Scientist: An arginine on a loop of this flavin reductase meets several side chains of our nanobody. Here is the target: MSTTVGQQAPETFAKALGRVASGIYIISTGRLPDAQGMLTSWVMQAGFEPPQLTIAVARERSILPKLAVGSMLVVNILGEQSNELMKPFVKTQDNAFESLSTEQNEFGVILKDAVAFLNAEVKDQWVLGDHVVLQCLVHEGKMLREDIQPWVHVRKNGFNY

And the starting nanobody: QVQLVESGGGSVQAGGSLRLSCAASGNTSNINSMGWFRQGPGKEREGVASIDIGDGITYYTDSVKGRFTISQDNAKNTIYLQMNSLKPEDTAMYFCAGYEVKRNSDGGRNLVWYWGRGTQVTVSS

Structure prediction before any mutation:
Amino acid sequence: MSTTVGQQAPETFAKALGRVASGIYIISTGRLPDAQGMLTSWVMQAGFEPPQLTIAVARERSILPKLAVGSMLVVNILGEQSNELMKPFVKTQDNAFESLSTEQNEFGVILKDAVAFLNAEVKDQWVLGDHVVLQCLVHEGKMLREDIQPWVHVRKNGFNY
Amino acid sequence: QVQLVESGGGSVQAGGSLRLSCAASGNTSNINSMGWFRQGPGKEREGVASIDIGDGITYYTDSVKGRFTISQDNAKNTIYLQMNSLKPEDTAMYFCAGYEVKRNSDGGRNLVWYWGRGTQVTVSS
Repeated sequence: MSTTVGQQAPETFAKALGRVASGIYIISTGRLPDAQGMLTSWVMQAGFEPPQLTIAVARERSILPKLAVGSMLVVNILGEQSNELMKPFVKTQDNAFESLSTEQNEFGVILKDAVAFLNAEVKDQWVLGDHVVLQCLVHEGKMLREDIQPWVHVRKNGFNY
Repeated sequence: QVQLVESGGGSVQAGGSLRLSCAASGNTSNINSMGWFRQGPGKEREGVASIDIGDGITYYTDSVKGRFTISQDNAKNTIYLQMNSLKPEDTAMYFCAGYEVKRNSDGGRNLVWYWGRGTQVTVSS
């Protein structure tokens, strides 16, 4: 059914869509120096038992083929004072981790100045138009900076990041 | 079991055009999507364009919108990338890629990726 009463053109609700608040995250996979990271805001808790997240990854992102089912990744949760962690990942580049204080584990790369990190495993990949949503099982995690508030991100236009 | 073979790369002056082809062979009936990634000098590989094989819906990265067009010929299991108004920053190795969605043992869905060897595109000013 293509006709829906009340459905609006995408630009007519862009502002409202932008008010779906999120955090700011750097997800990482692989091992230094070849580890890959991605700046993203589309991480959401998806369950308690088992503890789960969803992560939406745009189909054009080079990290996506590295996040098959069974892949390990780190979700680095950024806080209000973490702008310097974000900058190397705003544009795609090979050396994004070189300027940052990091720790390697079996899941990926932890940013030591993050608020917290979660070690996760991809369990499912769901193709949803221009993004793939990853279902991720959380294995473990740790608070790193308990005095810093997680970043809350909203957008003026919900069709932009 | 799926092989992707690119052709059509080469050297061209800025403002020129090239057309890349990628032919799929082997067990191609379950391929869900095919497309192009590229890797420029000193850069991370990035997606360029893709097409969902079943419904023909296309996706483009912002830097190529309006200049590049992806298309398919299902009878030949081939996709094309028409690249117009080429710029020096389009210089890269272009890789054909595709995936099929397979169920894993616990019922989840897994994208199984196939890659070509790549074809070089060089745009001189």

How do they fit together?

Colleague: All structures here are computed, and each binding change reflects a model's assessment of the interface rather than a measurement. Numbering runs sequentially along each chain, not by antibody convention.

That arginine, target Arg59, meets binder Ser33, Asp52, Tyr59 and Tyr99. The binder's CDR3 follows the target strand from Asp124 to Val127 and reaches Leu64, Pro65 and Val69, while its framework touches target residues including Ser62 and Asp94. Each variant is built on, and compared with, the best design so far: the template.

Scientist: Binder Tyr59, in CDR2, hydrogen-bonds to target Arg59 and rests against it, Gly129 and Asp130. How does tyrosine 59 to threonine look for binding?

Colleague: Poor; predicted binding deteriorates. Threonine keeps touching target Asp130 and hydrogen-bonds to Glu60. Target Arg59 gains a bond to binder Ile57's backbone but loses those from positions 33, 59 and 99, perhaps an unfavorable trade here.

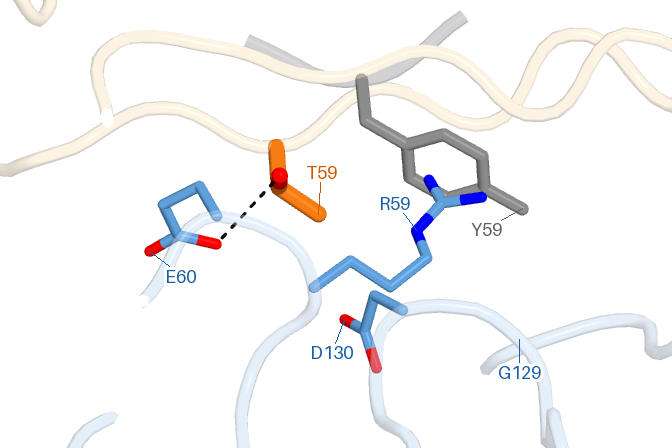
Tyrosine 59 to threonine, with the old side chain gray, the new one orange, and target Arg59, Glu60, Gly129 and Asp130 blue. Each close-up shows one of several predicted models, with close polar atoms joined by dashes; the description keeps to bonds found in a majority of the models.

Scientist: Take serine 33 to alanine, tyrosine 99 to phenylalanine and leucine 111 to phenylalanine. The serine and tyrosine hydrogen-bond to target Arg59, the tyrosine and leucine touch Val127, and the leucine's backbone bonds to Gln125. Does the modelled complex tighten or loosen?

Colleague: It loosens greatly, and the nanobody has no reliable placement. Removing hydroxyls around the arginine or crowding the strand could be responsible.

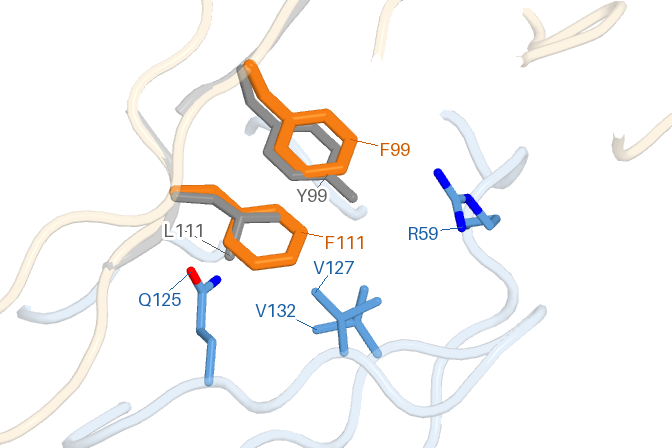
Leucine 111 and tyrosine 99, each to phenylalanine, with target Arg59, Gln125, Val127 and Val132.

Scientist: Binder Thr28, in CDR1, has no lasting target contact. Say whether threonine 28 to isoleucine raises binding.

Colleague: It doesn't; predicted binding is about flat. Isoleucine finds no partner either, and the template stays.

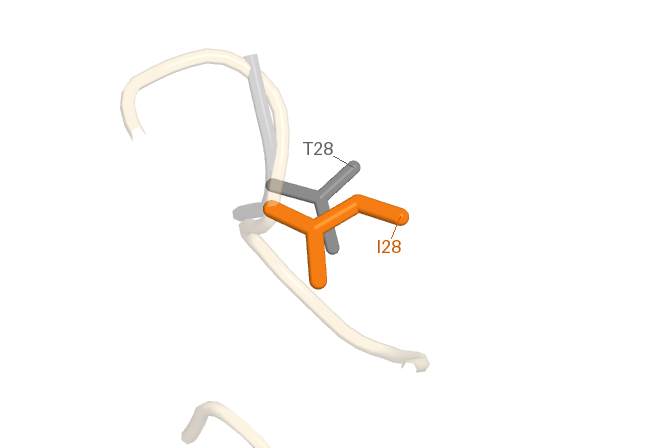
Threonine 28 to isoleucine, with no target residue near enough to draw.

Scientist: Binder Lys102, in CDR3, also lacks a steady partner. Is lysine 102 to valine a downgrade?

Colleague: No, essentially a lateral move in the predictions, so it isn't kept. Valine doesn't engage the target, which probably explains why losing the charge matters little.

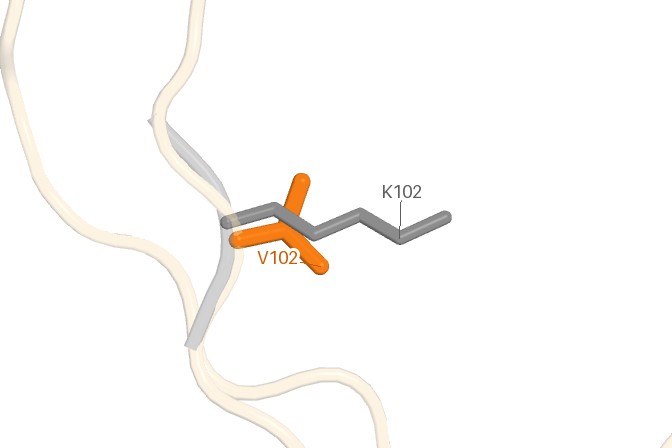
Lysine 102 to valine, with no target residue within drawing range.

Scientist: Consider serine 33 to isoleucine, aspartate 52 to tyrosine and leucine 111 to methionine. The serine bonds to target Arg59, the aspartate forms a salt bridge with it, and the leucine lies against Gln125 and Val127. Which way would binding move?

Colleague: Sharply downward in the model, with no dependable arrangement. Bulky replacements for small polar residues may crowd the arginine, though methionine could contribute too.

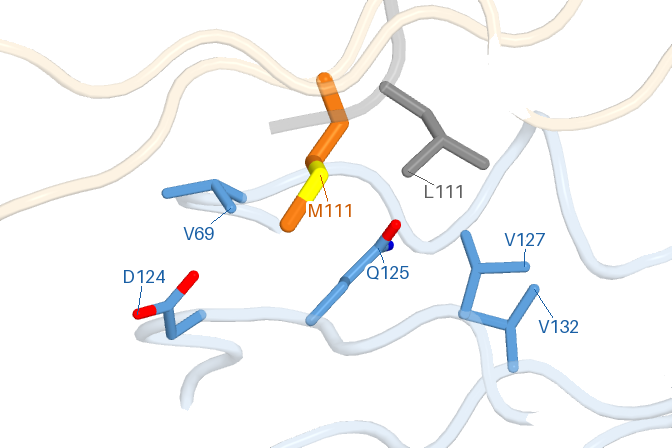
Leucine 111 to methionine, with target Val69, Asp124, Gln125, Val127 and Val132.

Scientist: How do tyrosine 59 to glutamate, tyrosine 99 to arginine and glycine 108 to aspartate look? Both tyrosines bond to target Arg59, and the glycine grazes Lys123 and Asp124.

Colleague: Very poor; predicted binding falls steeply and the placement is uncertain. Like charges may clash, the new arginine with target Arg59 and the new aspartate with target Asp124.

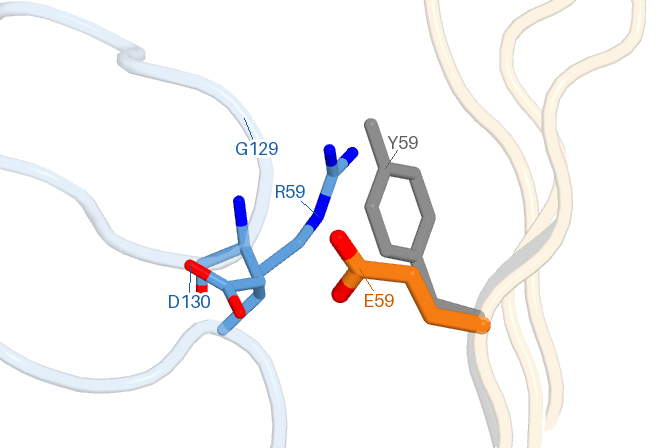
Tyrosine 59 to glutamate, overlaid on the template's pose, with target Arg59, Gly129 and Asp130.

Scientist: Tyrosine 59 to tryptophan enlarges the ring lying against target Arg59, Gly129 and Asp130. Does that tighten or loosen the modelled complex?

Colleague: It loosens it. Tryptophan gives up those contacts and leans on target Glu60, suggesting that aromatic character alone is not enough here.

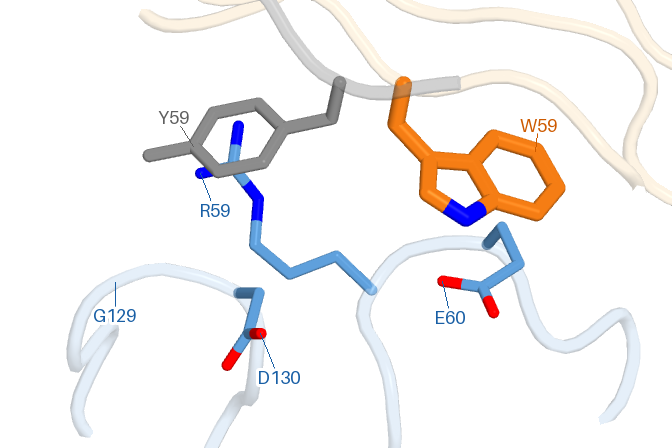
Tyrosine 59 to tryptophan, with target Arg59, Glu60, Gly129 and Asp130.

Scientist: Now tyrosine 59 to glutamine, asparagine 110 to valine and tryptophan 113 to glutamine. The tyrosine meets target Arg59, the asparagine hydrogen-bonds to Val69's backbone, and the tryptophan covers Leu64 and Pro65. Say whether this raises binding.

Colleague: It doesn't; it lowers predicted binding greatly, leaving no trustworthy pose. Valine's side chain cannot hydrogen-bond and glutamine offers less nonpolar surface than tryptophan, so several causes are plausible.

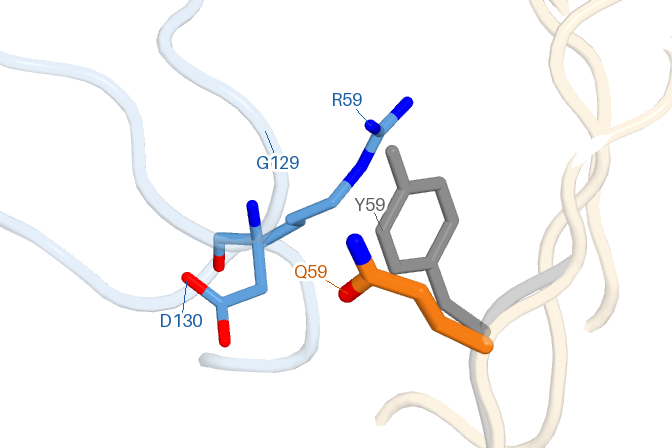
Tyrosine 59 to glutamine, overlaid on the template's pose, with target Arg59, Gly129 and Asp130.

Scientist: Serine 33 to tyrosine, asparagine 110 to tryptophan and leucine 111 to tyrosine replace partners of target Arg59, Val69 and Gln125, respectively. Is that a downgrade?

Colleague: Yes, a large predicted downgrade, with the docking unresolved. All three side chains grow, so crowding is a reasonable guess.

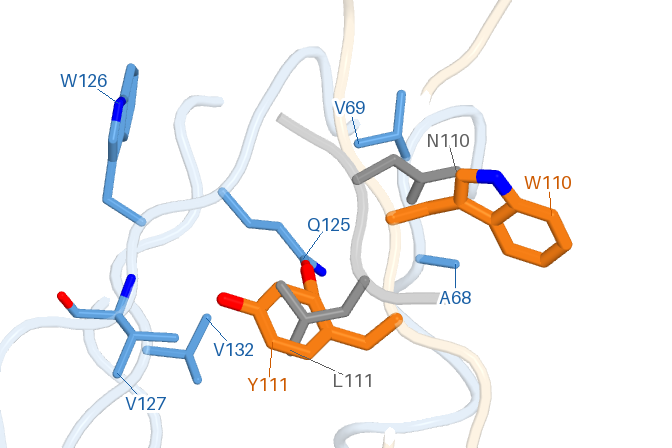
Leucine 111 to tyrosine and asparagine 110 to tryptophan, with target Ala68, Val69, Gln125, Trp126, Val127 and Val132.

Scientist: Where would serine 50 to threonine, asparagine 110 to arginine and leucine 111 to aspartate move binding? The serine brushes target Arg59, the asparagine bonds to Val69, and the leucine touches Gln125 and Val127.

Colleague: Far downward, by prediction, without a settled pose. Placing a charge beside nonpolar target Val127 may be costly, as may losing the asparagine.

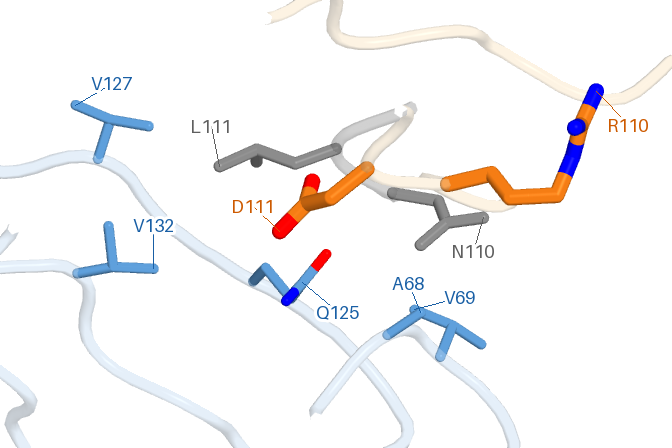
Leucine 111 to aspartate and asparagine 110 to arginine, overlaid on the template's pose, with target Ala68, Val69, Gln125, Val127 and Val132.

Scientist: How do aspartate 52 to glutamate, tyrosine 59 to phenylalanine and tyrosine 99 to leucine look? Each original makes a polar contact with target Arg59.

Colleague: Very poor; computed binding deteriorates badly, and no clear interface emerges. Lengthening the acid while removing both hydroxyls and a ring may reshape the arginine's surroundings too much.

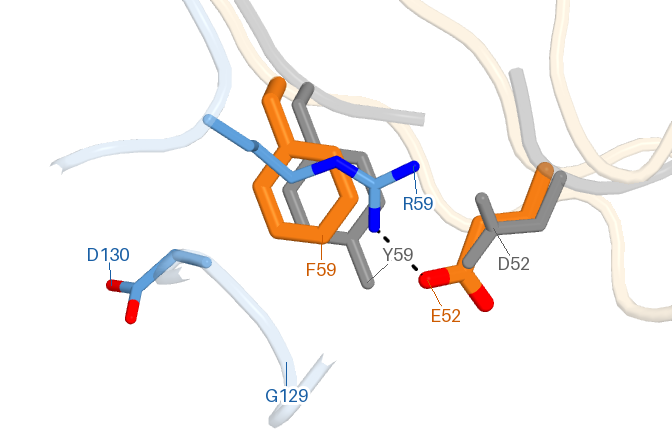
Tyrosine 59 to phenylalanine and aspartate 52 to glutamate, with target Arg59, Gly129 and Asp130.

Scientist: Binder Tyr99 bonds to target Arg59 and touches Val127. Does tyrosine 99 to serine alone tighten or loosen the modelled complex?

Colleague: It loosens it severely, and the placement becomes unreliable. Serine retains a hydroxyl but probably lacks the reach and surface to serve either partner.

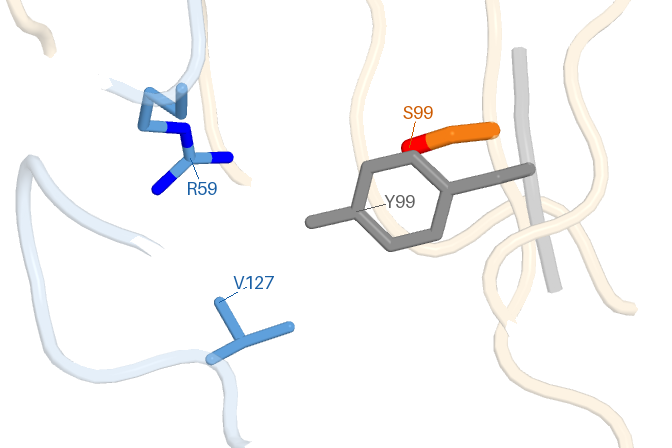
Tyrosine 99 to serine, with target Arg59 and Val127.

Scientist: Binder Asn110 rests on target Val69 and bonds to its backbone. Say whether asparagine 110 to valine alone raises binding.

Colleague: It doesn't; predicted binding drops sharply, with no convincing pose. The amide's hydrogen bond, which valine cannot supply, likely helps anchor CDR3.

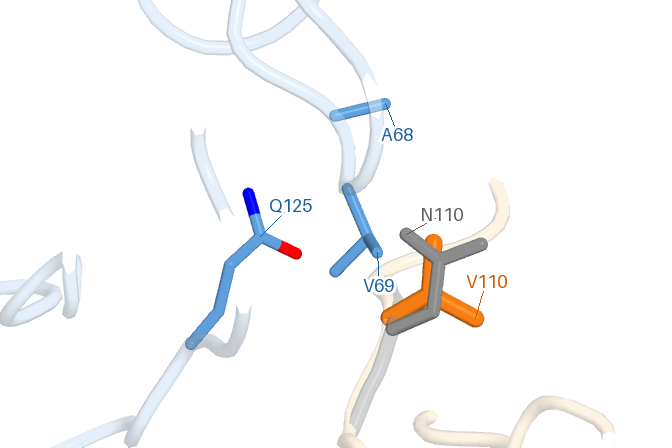
Asparagine 110 to valine, with target Ala68, Val69 and Gln125.

Scientist: Take isoleucine 31 to leucine, tyrosine 59 to threonine and tyrosine 99 to phenylalanine. The isoleucine, in CDR1, has no steady partner, and both tyrosines bond to target Arg59. Is this a downgrade?

Colleague: No, a predicted upgrade, and it becomes the template. Leu31 has no regular contact, Thr59 bonds to target Glu60 and touches Asp130, and Phe99 stays against target Val127. Binder Phe37, Ile57 and Leu111 gain contacts with target Ser62, Arg59 and Val132, respectively, while binder Ser33 loses its bond to target Arg59 and binder Glu44 leaves target Gln36.

The threonine edit alone is unfavorable, so context seems to matter. Phenylalanine may suit a rearranged site where Tyr99's hydroxyl loses its partner, but no single edit can take the credit.

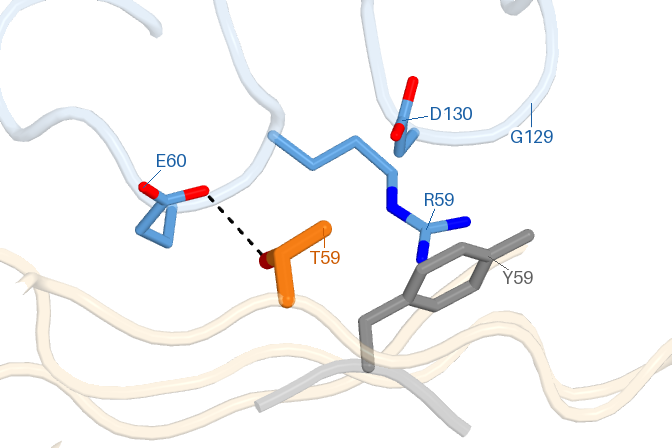
Tyrosine 59 to threonine, with target Arg59, Glu60, Gly129 and Asp130.

Scientist: Binder Asn104, in CDR3, only skims target Val69. In what direction, if any, would asparagine 104 to leucine move binding?

Colleague: Upward in the model, and the edit joins the template. Leucine settles against target Val69, probably a better match for that nonpolar side chain.

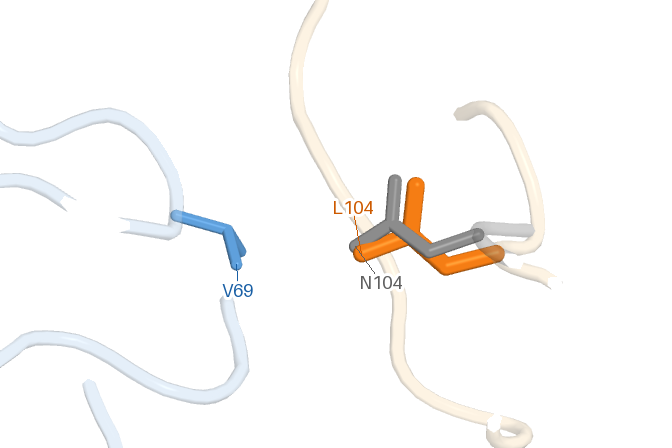
Asparagine 104 to leucine, with target Val69.

Scientist: How do aspartate 52 to asparagine, lysine 102 to valine and glycine 108 to serine look? The aspartate pairs with target Arg59, the lysine has no steady contact, and the glycine grazes target Asp124.

Colleague: Promising: predicted binding improves, and all three carry forward. Asn52 loses the salt bridge and only brushes target Arg59 and Val127, binder Val102 remains unengaged, and binder Ser108 rests against target Asp124. That added contact may help, but the contacts don't fully explain the gain.

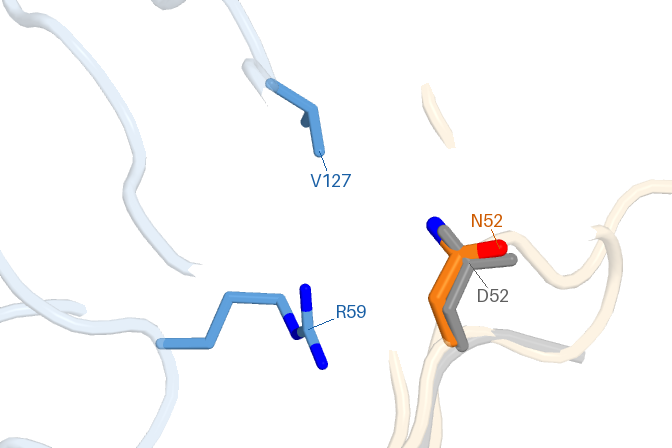
Aspartate 52 to asparagine, with target Arg59 and Val127.

Scientist: Binder Asn110 still touches target Val69 and bonds to its backbone. Does asparagine 110 to tyrosine tighten or loosen the modelled complex?

Colleague: It loosens it greatly, so the template stands. Tyrosine touches target Val69 without the hydrogen bond, and binder Leu104 loses its contact there. As with valine, the missing amide is a likely cause, perhaps compounded by bulk.

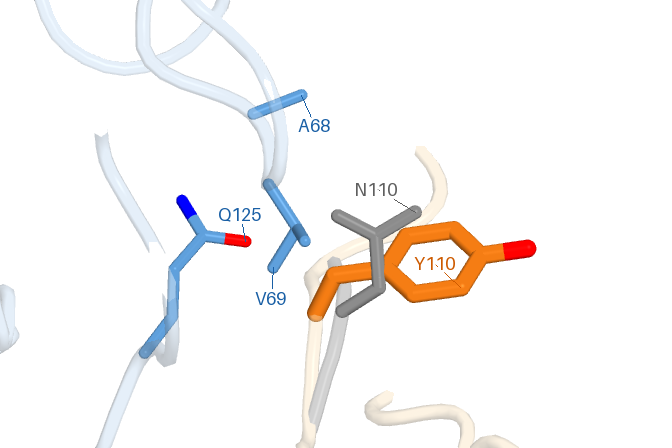
Asparagine 110 to tyrosine, with target Ala68, Val69 and Gln125.

Scientist: Which design comes out best overall?

Colleague: The current template: QVQLVESGGGSVQAGGSLRLSCAASGNTSNLNSMGWFRQGPGKEREGVASINIGDGITTYTDSVKGRFTISQDNAKNTIYLQMNSLKPEDTAMYFCAGFEVVRLSDGSRNLVWYWGRGTQVTVSS

It carries Leu31, Asn52, Thr59, Phe99, Val102, Leu104 and Ser108. Its predicted binding is far better than the starting nanobody's, and its interface is modelled with confidence.

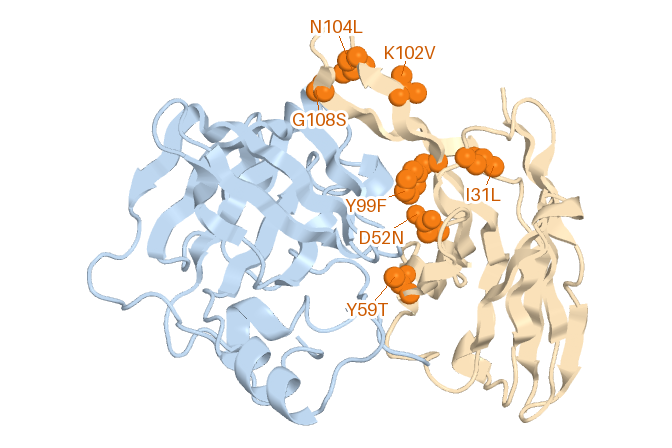
The whole final complex, with the target pale blue, the binder pale orange, and side chains that differ from the start as orange spheres.

Scientist: So what does this target want from a binder?

Colleague: The predictions favor a CDR3 that combines backbone recognition with nonpolar contact. Binder Asn110 bonds to target Val69's backbone while binder Leu104 lies against that residue. Binder Arg109 forms a salt bridge with target Asp124, and both it and Leu111 bond through their backbones to target Gln125. Binder Trp113 and Trp115 cover target Pro65, although no variant isolates the strand contacts or these tryptophans.

Around target Arg59, they favor a ring at binder position 99 and small polar neighbors: Phe99 against the arginine and target Val127, with binder Ser50 bonding to the arginine and binder Thr59 to target Glu60. That threonine is favored only in combination, and the salt bridge from position 52 appears dispensable in the final setting.

The predictions argue against trading Asn110's amide for a nonpolar or aromatic group, shrinking position 99 to serine, or placing tryptophan at 59. More tentatively, since those edits come in groups, they favor keeping binder position 33 small and polar and avoiding extra bulk or charge at 111.